# Tuning a minibinder against a Bacillales radical SAM protein

The target is a radical SAM protein from Bacillales: MSNYFHYVERLGIEIPVLDVDWEAYPSEVRVEILLRWEQIRGAIPDRIMKLEASIIYKQNQLDREDDFPTSCRLNSEIADLASIINDLHLWFRVNQDLESKTHH

The starting minibinder is: EESEKEKEFEEAIEEFKESYPFLKEIFKEFSEYFGDFFSPTTILILEIFLLNQFWFSFGQSADLSDQDAFKELKEVYREFVDAIQEKFQ

The predicted pose of the binder on its target:
């Protein structure tokens, strides 16, 4: 269960980390991994929405900021959040590959 | 010398404005590639992120230790942010 998933603090979710080929896992283990990943994937849209709200808040501050070093700091914070959103979107798509490989 | 500062400043503004069509092409490719998987809000935010990376690259390049130059480039930046945000509506 937790042996196949690692929590990534930056992303705020667990990510699958498989140490062998998918076909090498017993069928019971593959079902367990898919079910757990669907639960984690289901939370990704809400996490993206919270990150988007944080970016909008910081962008409003950046728009009004007249100090260039402070603007650079705000931009770095926004860039980090945007990078997280991009990575979450990429991970959200991984299930499509796993589902296609589990065809009966 | 004032004329030289004005000319350098005008060139920095024009260079930033000239980069925006390039950014729009990147934004178009990004939307086409990820459009089925990203919400419009996410696409808007990522476009602003890309604009911010270009703007801050110019800021470091243009030596914006001069706060007057920074404020002028900031006005142009705001126009582009507004244009991107209007696409969201």
């Amino acid at each position: 269960m937790s042996n196949y998933f690692h929590y990534v603090e930056r992303l705020g979710i667990e990510i699958p980390v498989l140490d062998v080929d998918w076909e090498a896992y017993p069928s019971e283990v593959r079902v367990e991994i898919l079910l757990r990943w669907e639960q984690i994937r289901g939370a990704i849209p809400d996490r993206i929405m919270k990150l988007e709200a944080s970016i909008i808040y910081k962008q409003n501050q950046l728009d009004r900021e007249d100090d260039f070093p402070t603007s650079c700091r705000l931009n770095s914070e926004i860039a980090d959040l945007a990078s997280i959103i991009n990575d979450l979107h990429l991970w959200f798509r991984v299930n499509q590959d796993l589902e296609s490989k589990t065809h009966h | 010398e004032e004329s030289e500062k004005e000319k350098e400043f005008e060139e920095a503004i024009e260079e930033f404005k000239e980069s925006y069509p390039f950014l729009k092409e990147i934004f178009k490719e990004f939307s086409e590639y990820f459009g089925d998987f990203f919400s419009p809000t996410t696409i808007l935010i990522l476009e602003i992120f890309l604009l911010n990376q270009f703007w801050f690259s110019f800021g470091q390049s243009a030596d914006l230790s001069d706060q007057d130059a920074f404020k002028e480039l900031k006005e142009v930046y705001r126009e582009f942010v507004d244009a991107i945000q209007e696409k969201f509506q």

All structures and outcomes here are computed rather than measured, so read them as plausible but untested predictions.

## The patch around target F68

Round 1. True or false: the binder mutation F56Q would outperform the starting design.

Result: False, it is predicted to underperform. Binder F56, on helix 2, nestles among target L62, F68, S71, C72 and N75. With glutamine there, the binder has no reliable placement, probably because a polar amide suits this partly greasy patch poorly. The starting sequence remains the working design.

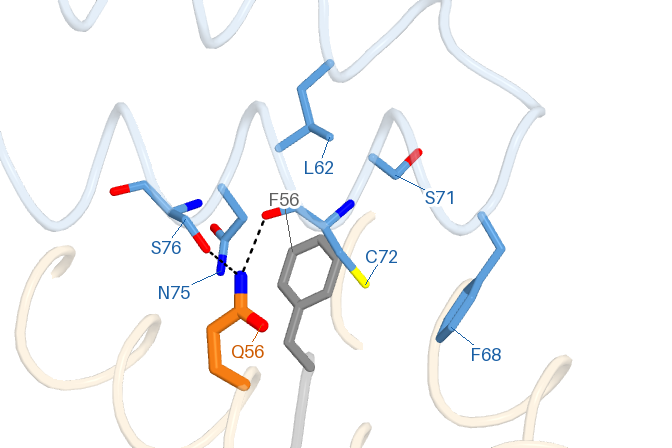
Binder F56Q, with the old side chain in gray, the new in orange, and target residues including L62, F68 and C72 in blue. Only one of the repeated predictions is pictured each time, with dashes for its possible hydrogen bonds; only those that persist from model to model count as bonds in the text.

Round 2. Does F37V+I45V+F56L improve, impair or maintain binding?

Result: It likely impairs binding. Binder F37, on helix 1, touches target R93, while I45, on helix 2, lies against target E52, I55 and I56. Shrinking both along with F56 leaves the docking uncertain. Lost hydrophobic surface may be responsible, but no single mutation can be blamed.

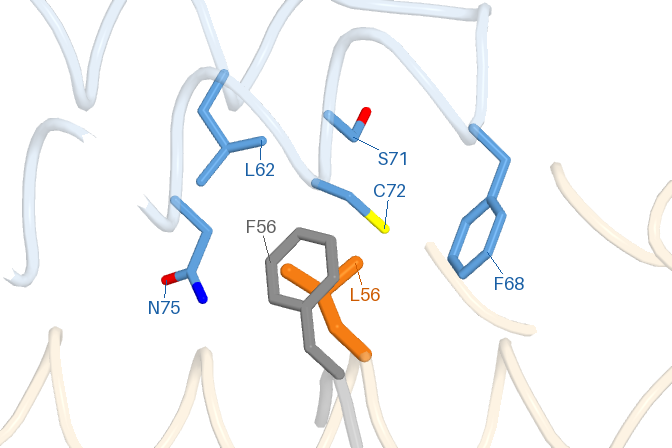
Binder F56L beside target L62, F68, S71, C72 and N75.

## Along the target helix from E52 to D63

Round 3. Does K74I bring stronger binding than the working design?

Result: No, predicted binding weakens. Binder K74, on helix 3, hydrogen bonds to the backbone of target L62 and E65 and rests against D63. Isoleucine's side chain cannot donate those bonds, which may be why no convincing complex emerges.

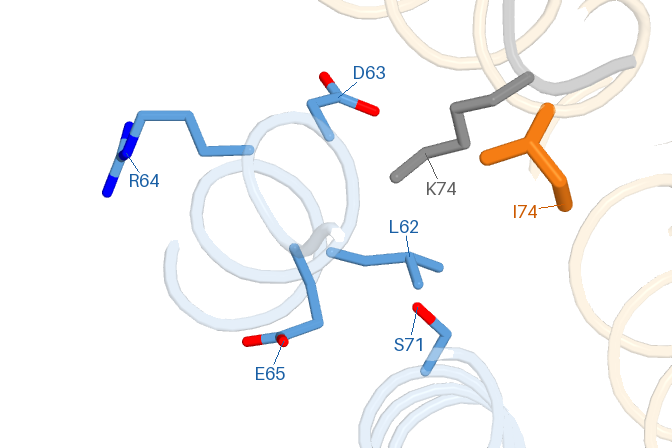
Binder K74I, overlaid on the earlier pose, near target L62, D63, R64 and E65.

Round 4. Claim: T42Q makes a better binder than the working design. Agree or disagree?

Result: Disagree; it is expected to bind worse. Binder T42, on helix 2, hydrogen bonds to target E52 through both backbone and side chain, and touches target H89. The variant has no dependable pose. Glutamine is also polar, but its longer reach may misplace the bonding group.

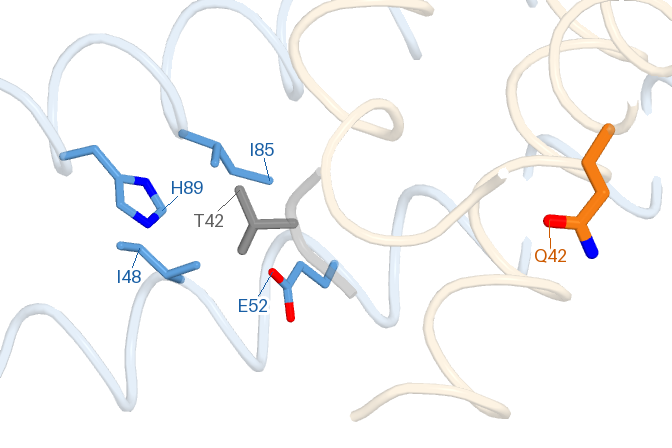
Binder T42Q, overlaid on the earlier pose, among target I48, E52, I85 and H89.

Round 5. What is the predicted binding consequence of I48L?

Result: Improvement. Binder position 48, on helix 2, leans on target Q59 with either isomer, so the local contacts don't explain the gain. Elsewhere, binder R78 gains a salt bridge to target D66, while binder F37 and T42 lose touch with target R93 and H89, respectively. I48L joins the working design.

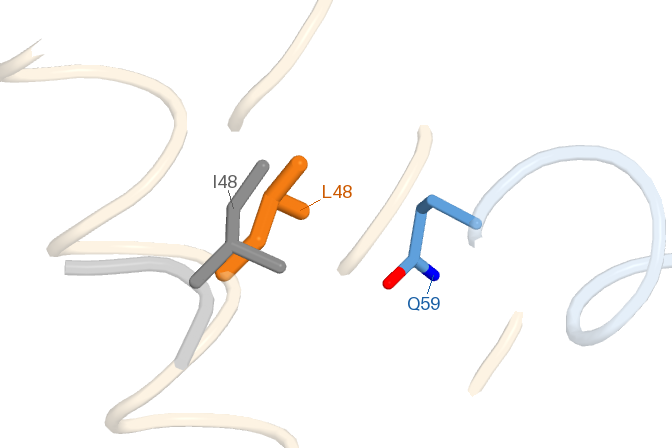
Binder I48L next to target Q59.

## From target F68 across to H89

Round 6. True or false: F56H would outperform the working design.

Result: False, it is predicted to underperform badly. Histidine keeps a ring where binder F56 meets target L62, F68 and C72, yet the binder finds no clear seat. Its ring nitrogens make it much more polar, suggesting that this patch values hydrophobicity over ring shape alone.

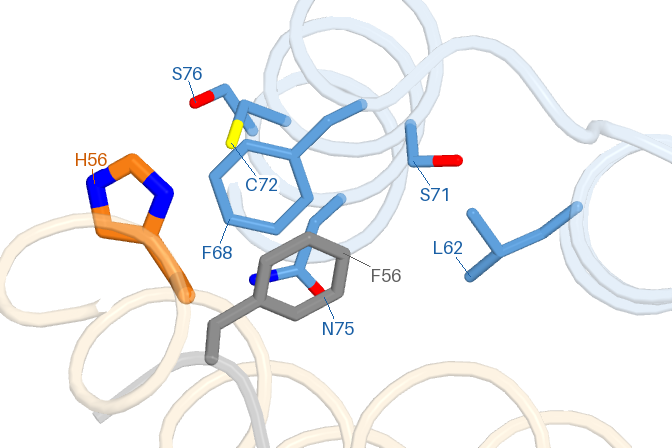
Binder F56H facing target L62, F68, C72 and their neighbors.

Round 7. Would you estimate that F38I+L48M+R78D improves, impairs or maintains binding?

Result: It likely impairs binding severely. Binder F38, in a loop, contacts target H89, and binder L48 meets target Q59. On helix 3, binder R78 bonds to the target's D63 backbone and pairs with its D66. Aspartate could repel that acidic stretch, but with simultaneous mutations and no trustworthy pose, the cause stays open.

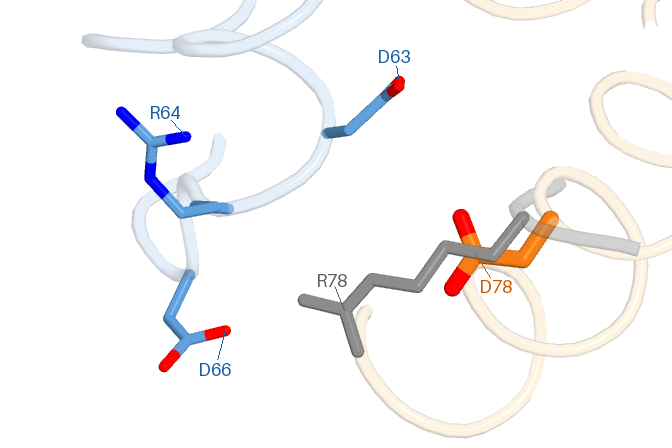
Binder R78D near target D63, R64 and D66.

Round 8. Does L46F produce stronger binding than the working design?

Result: Yes, stronger binding is predicted. Binder L46, on helix 2, has no consistent contact with the target, whereas F46 reaches target N86. The larger, flat side chain plausibly fills a gap that leucine leaves open. Although binder W55 loses its contact with target F68, L46F is carried forward.

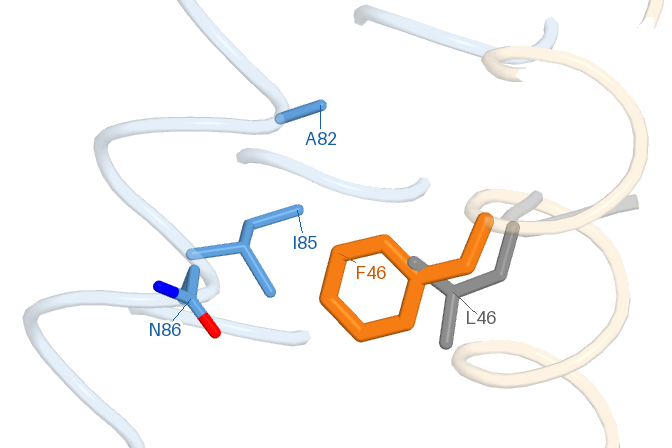
Binder L46F opposite target A82, I85 and N86.

## Target Q59 and its surroundings

Round 9. Claim: N52Q binds better than the working design. Agree or disagree?

Result: Disagree; modelled binding is far worse. Binder N52, on helix 2, hydrogen bonds to target Q59. Glutamine offers the same amide one carbon farther out, yet the binding mode becomes uncertain. This suggests that the spacing here leaves little room for extra length.

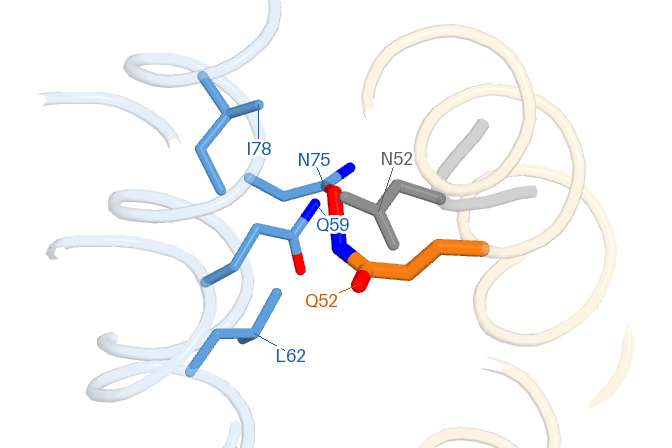
Binder N52Q among target Q59, L62, N75 and I78.

## Around target D66, D67 and F68

Round 10. What verdict describes the predicted effect of L64V on binding?

Result: None. Binder L64 sits in a loop against target F68, and valine keeps that contact and fares about the same. Either nonpolar side chain seems adequate, and the working design retains leucine.

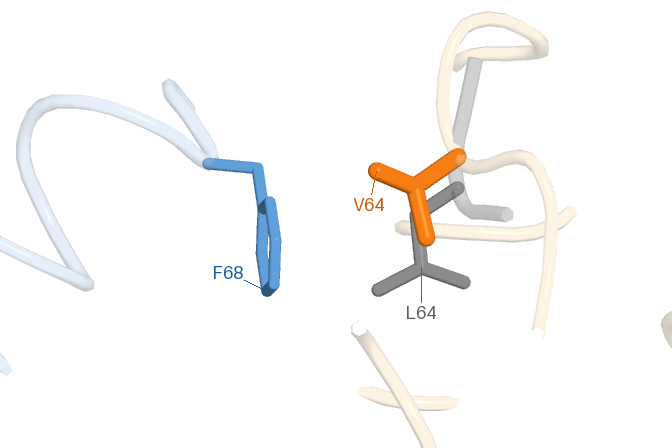
Binder L64V beside target F68.

Round 11. True or false: F70N would beat the working design at binding the target.

Result: False, it is predicted to fall far short. Binder F70, on helix 3, spreads across target D66, D67 and F68, while asparagine makes no lasting contact. The small polar amide apparently cannot replace the ring's broad packing surface.

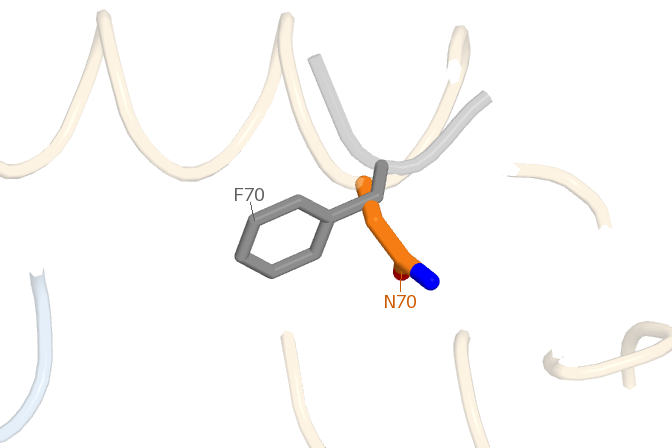
Binder F70N, with the old binder overlaid on the new pose and no target residue close enough to draw.

## Across both target helices

Round 12. Is F38L+F46L+Y77N likely to improve, impair or maintain binding?

Result: It likely impairs binding greatly. The mutations remove the binder rings that touch target H89 and N86, and shorten binder Y77, which hydrogen bonds from helix 3 to target Q59. No reliable arrangement remains. F46L undoes an earlier gain, and asparagine may not reach Q59, but their shares cannot be separated from that of F38L.

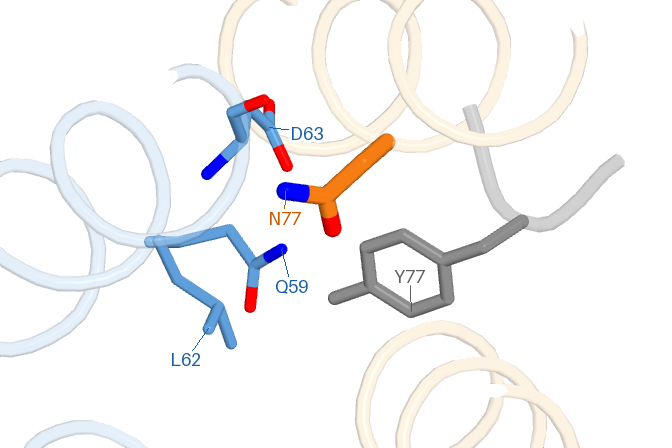
Binder Y77N, overlaid on the earlier pose, near target Q59, L62 and D63.

Round 13. Does F56Y strengthen binding relative to the working design?

Result: No, computed binding weakens sharply. Where binder F56 contacts target L62, F68, S71, C72 and N75, tyrosine keeps only C72. The salt bridge from binder R78 to target D66 also disappears. The added hydroxyl probably crowds the patch or is costly to bury.

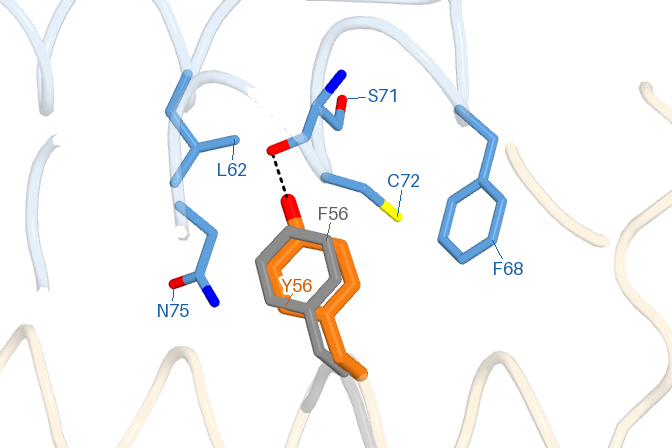
Binder F56Y with target L62, F68, S71, C72 and N75.

Round 14. Claim: F56L+G59A+S65T is a better binder than the working design. Agree or disagree?

Result: Agree, it is predicted to bind better. Binder L56 stays nonpolar and keeps the old contacts except target L62, which binder W55 now meets. On helix 2, binder A59 settles against target F68, which glycine only grazed. Binder loop residue T65 also reaches F68, where serine had no steady contact.

Binder F46 and F70 add contacts with target A82 and S71, respectively, while the binder's R78 salt bridge is lost. Fuller packing around target F68 may explain the gain, though no mutation can be credited alone. All three enter the working design.

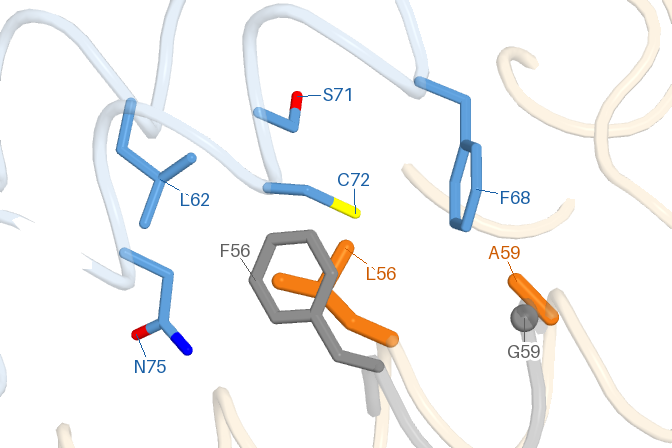
Binder F56L+G59A beside target L62, F68, S71, C72 and N75.

Round 15. What is the expected binding consequence of A59F?

Result: Decline. Binder F59 still touches target F68, but binder T65 loses that partner and binder F70 leaves target S71. New contacts, from binder N52 to target L62 and a hydrogen bond from binder Q67 to the target's D66 backbone, do not compensate. The bulky ring may displace its neighbors, and alanine stays.

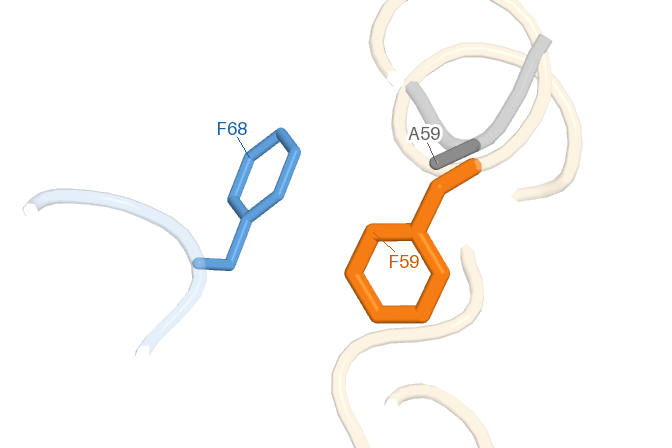
Binder A59F next to target F68.

Round 16. Should F46Y+L48A+Y77F improve, impair or maintain binding?

Result: It likely impairs binding by a wide margin. Binder F46 acquires a hydroxyl near target A82 and N86. At target Q59, L48A trims a packing partner and Y77F removes a hydrogen-bonding hydroxyl. Weaker support for Q59 is a plausible cause, but the pose is unresolved and the mutations are not tested separately.

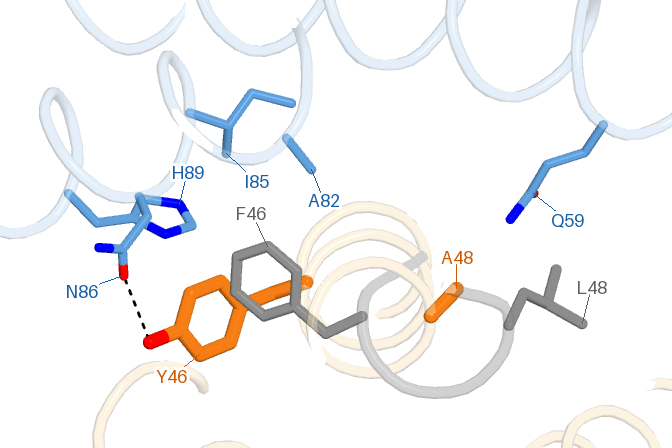
Binder F46Y+L48A with target Q59, A82, I85, N86 and H89.

## What this target wants from a binder

The best design comes from round 14 and carries I48L+L46F+F56L+G59A+S65T. It is predicted to bind far better than the start, with a confidently modelled interface.

Its sequence is: EESEKEKEFEEAIEEFKESYPFLKEIFKEFSEYFGDFFSPTTILIFELFLLNQFWLSFAQSADLTDQDAFKELKEVYREFVDAIQEKFQ

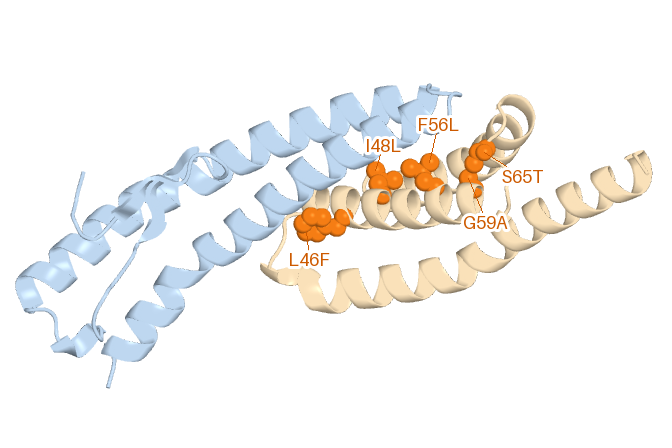
The final complex, with the target in pale blue, the binder in pale orange and side chains that differ from the start as orange spheres.

The predictions favor close, mostly nonpolar packing around target F68. That means phenylalanine at binder position 70 and a hydrophobic side chain at 56, with the best result coming from L56 alongside a small A59 and T65. Binder position 64 accepts leucine or valine. Toward target A82 and N86, phenylalanine at binder position 46 is preferred to leucine.

They also favor polar groups with the appropriate reach: binder T42 for target E52, binder N52 for target Q59, and binder K74 for the target backbone around L62 to E65. Leucine is preferred to isoleucine at binder position 48. Binder Y77 looks worth keeping for its bond to target Q59, although it is only tested in combinations.

The predictions argue against glutamine, histidine or tyrosine at binder position 56, a bulky ring at 59, a small polar residue at 70 and a nonpolar replacement at 74. Even a polar substitute such as glutamine at 42 or 52 is expected to weaken binding, so side-chain length appears to matter as well as chemistry.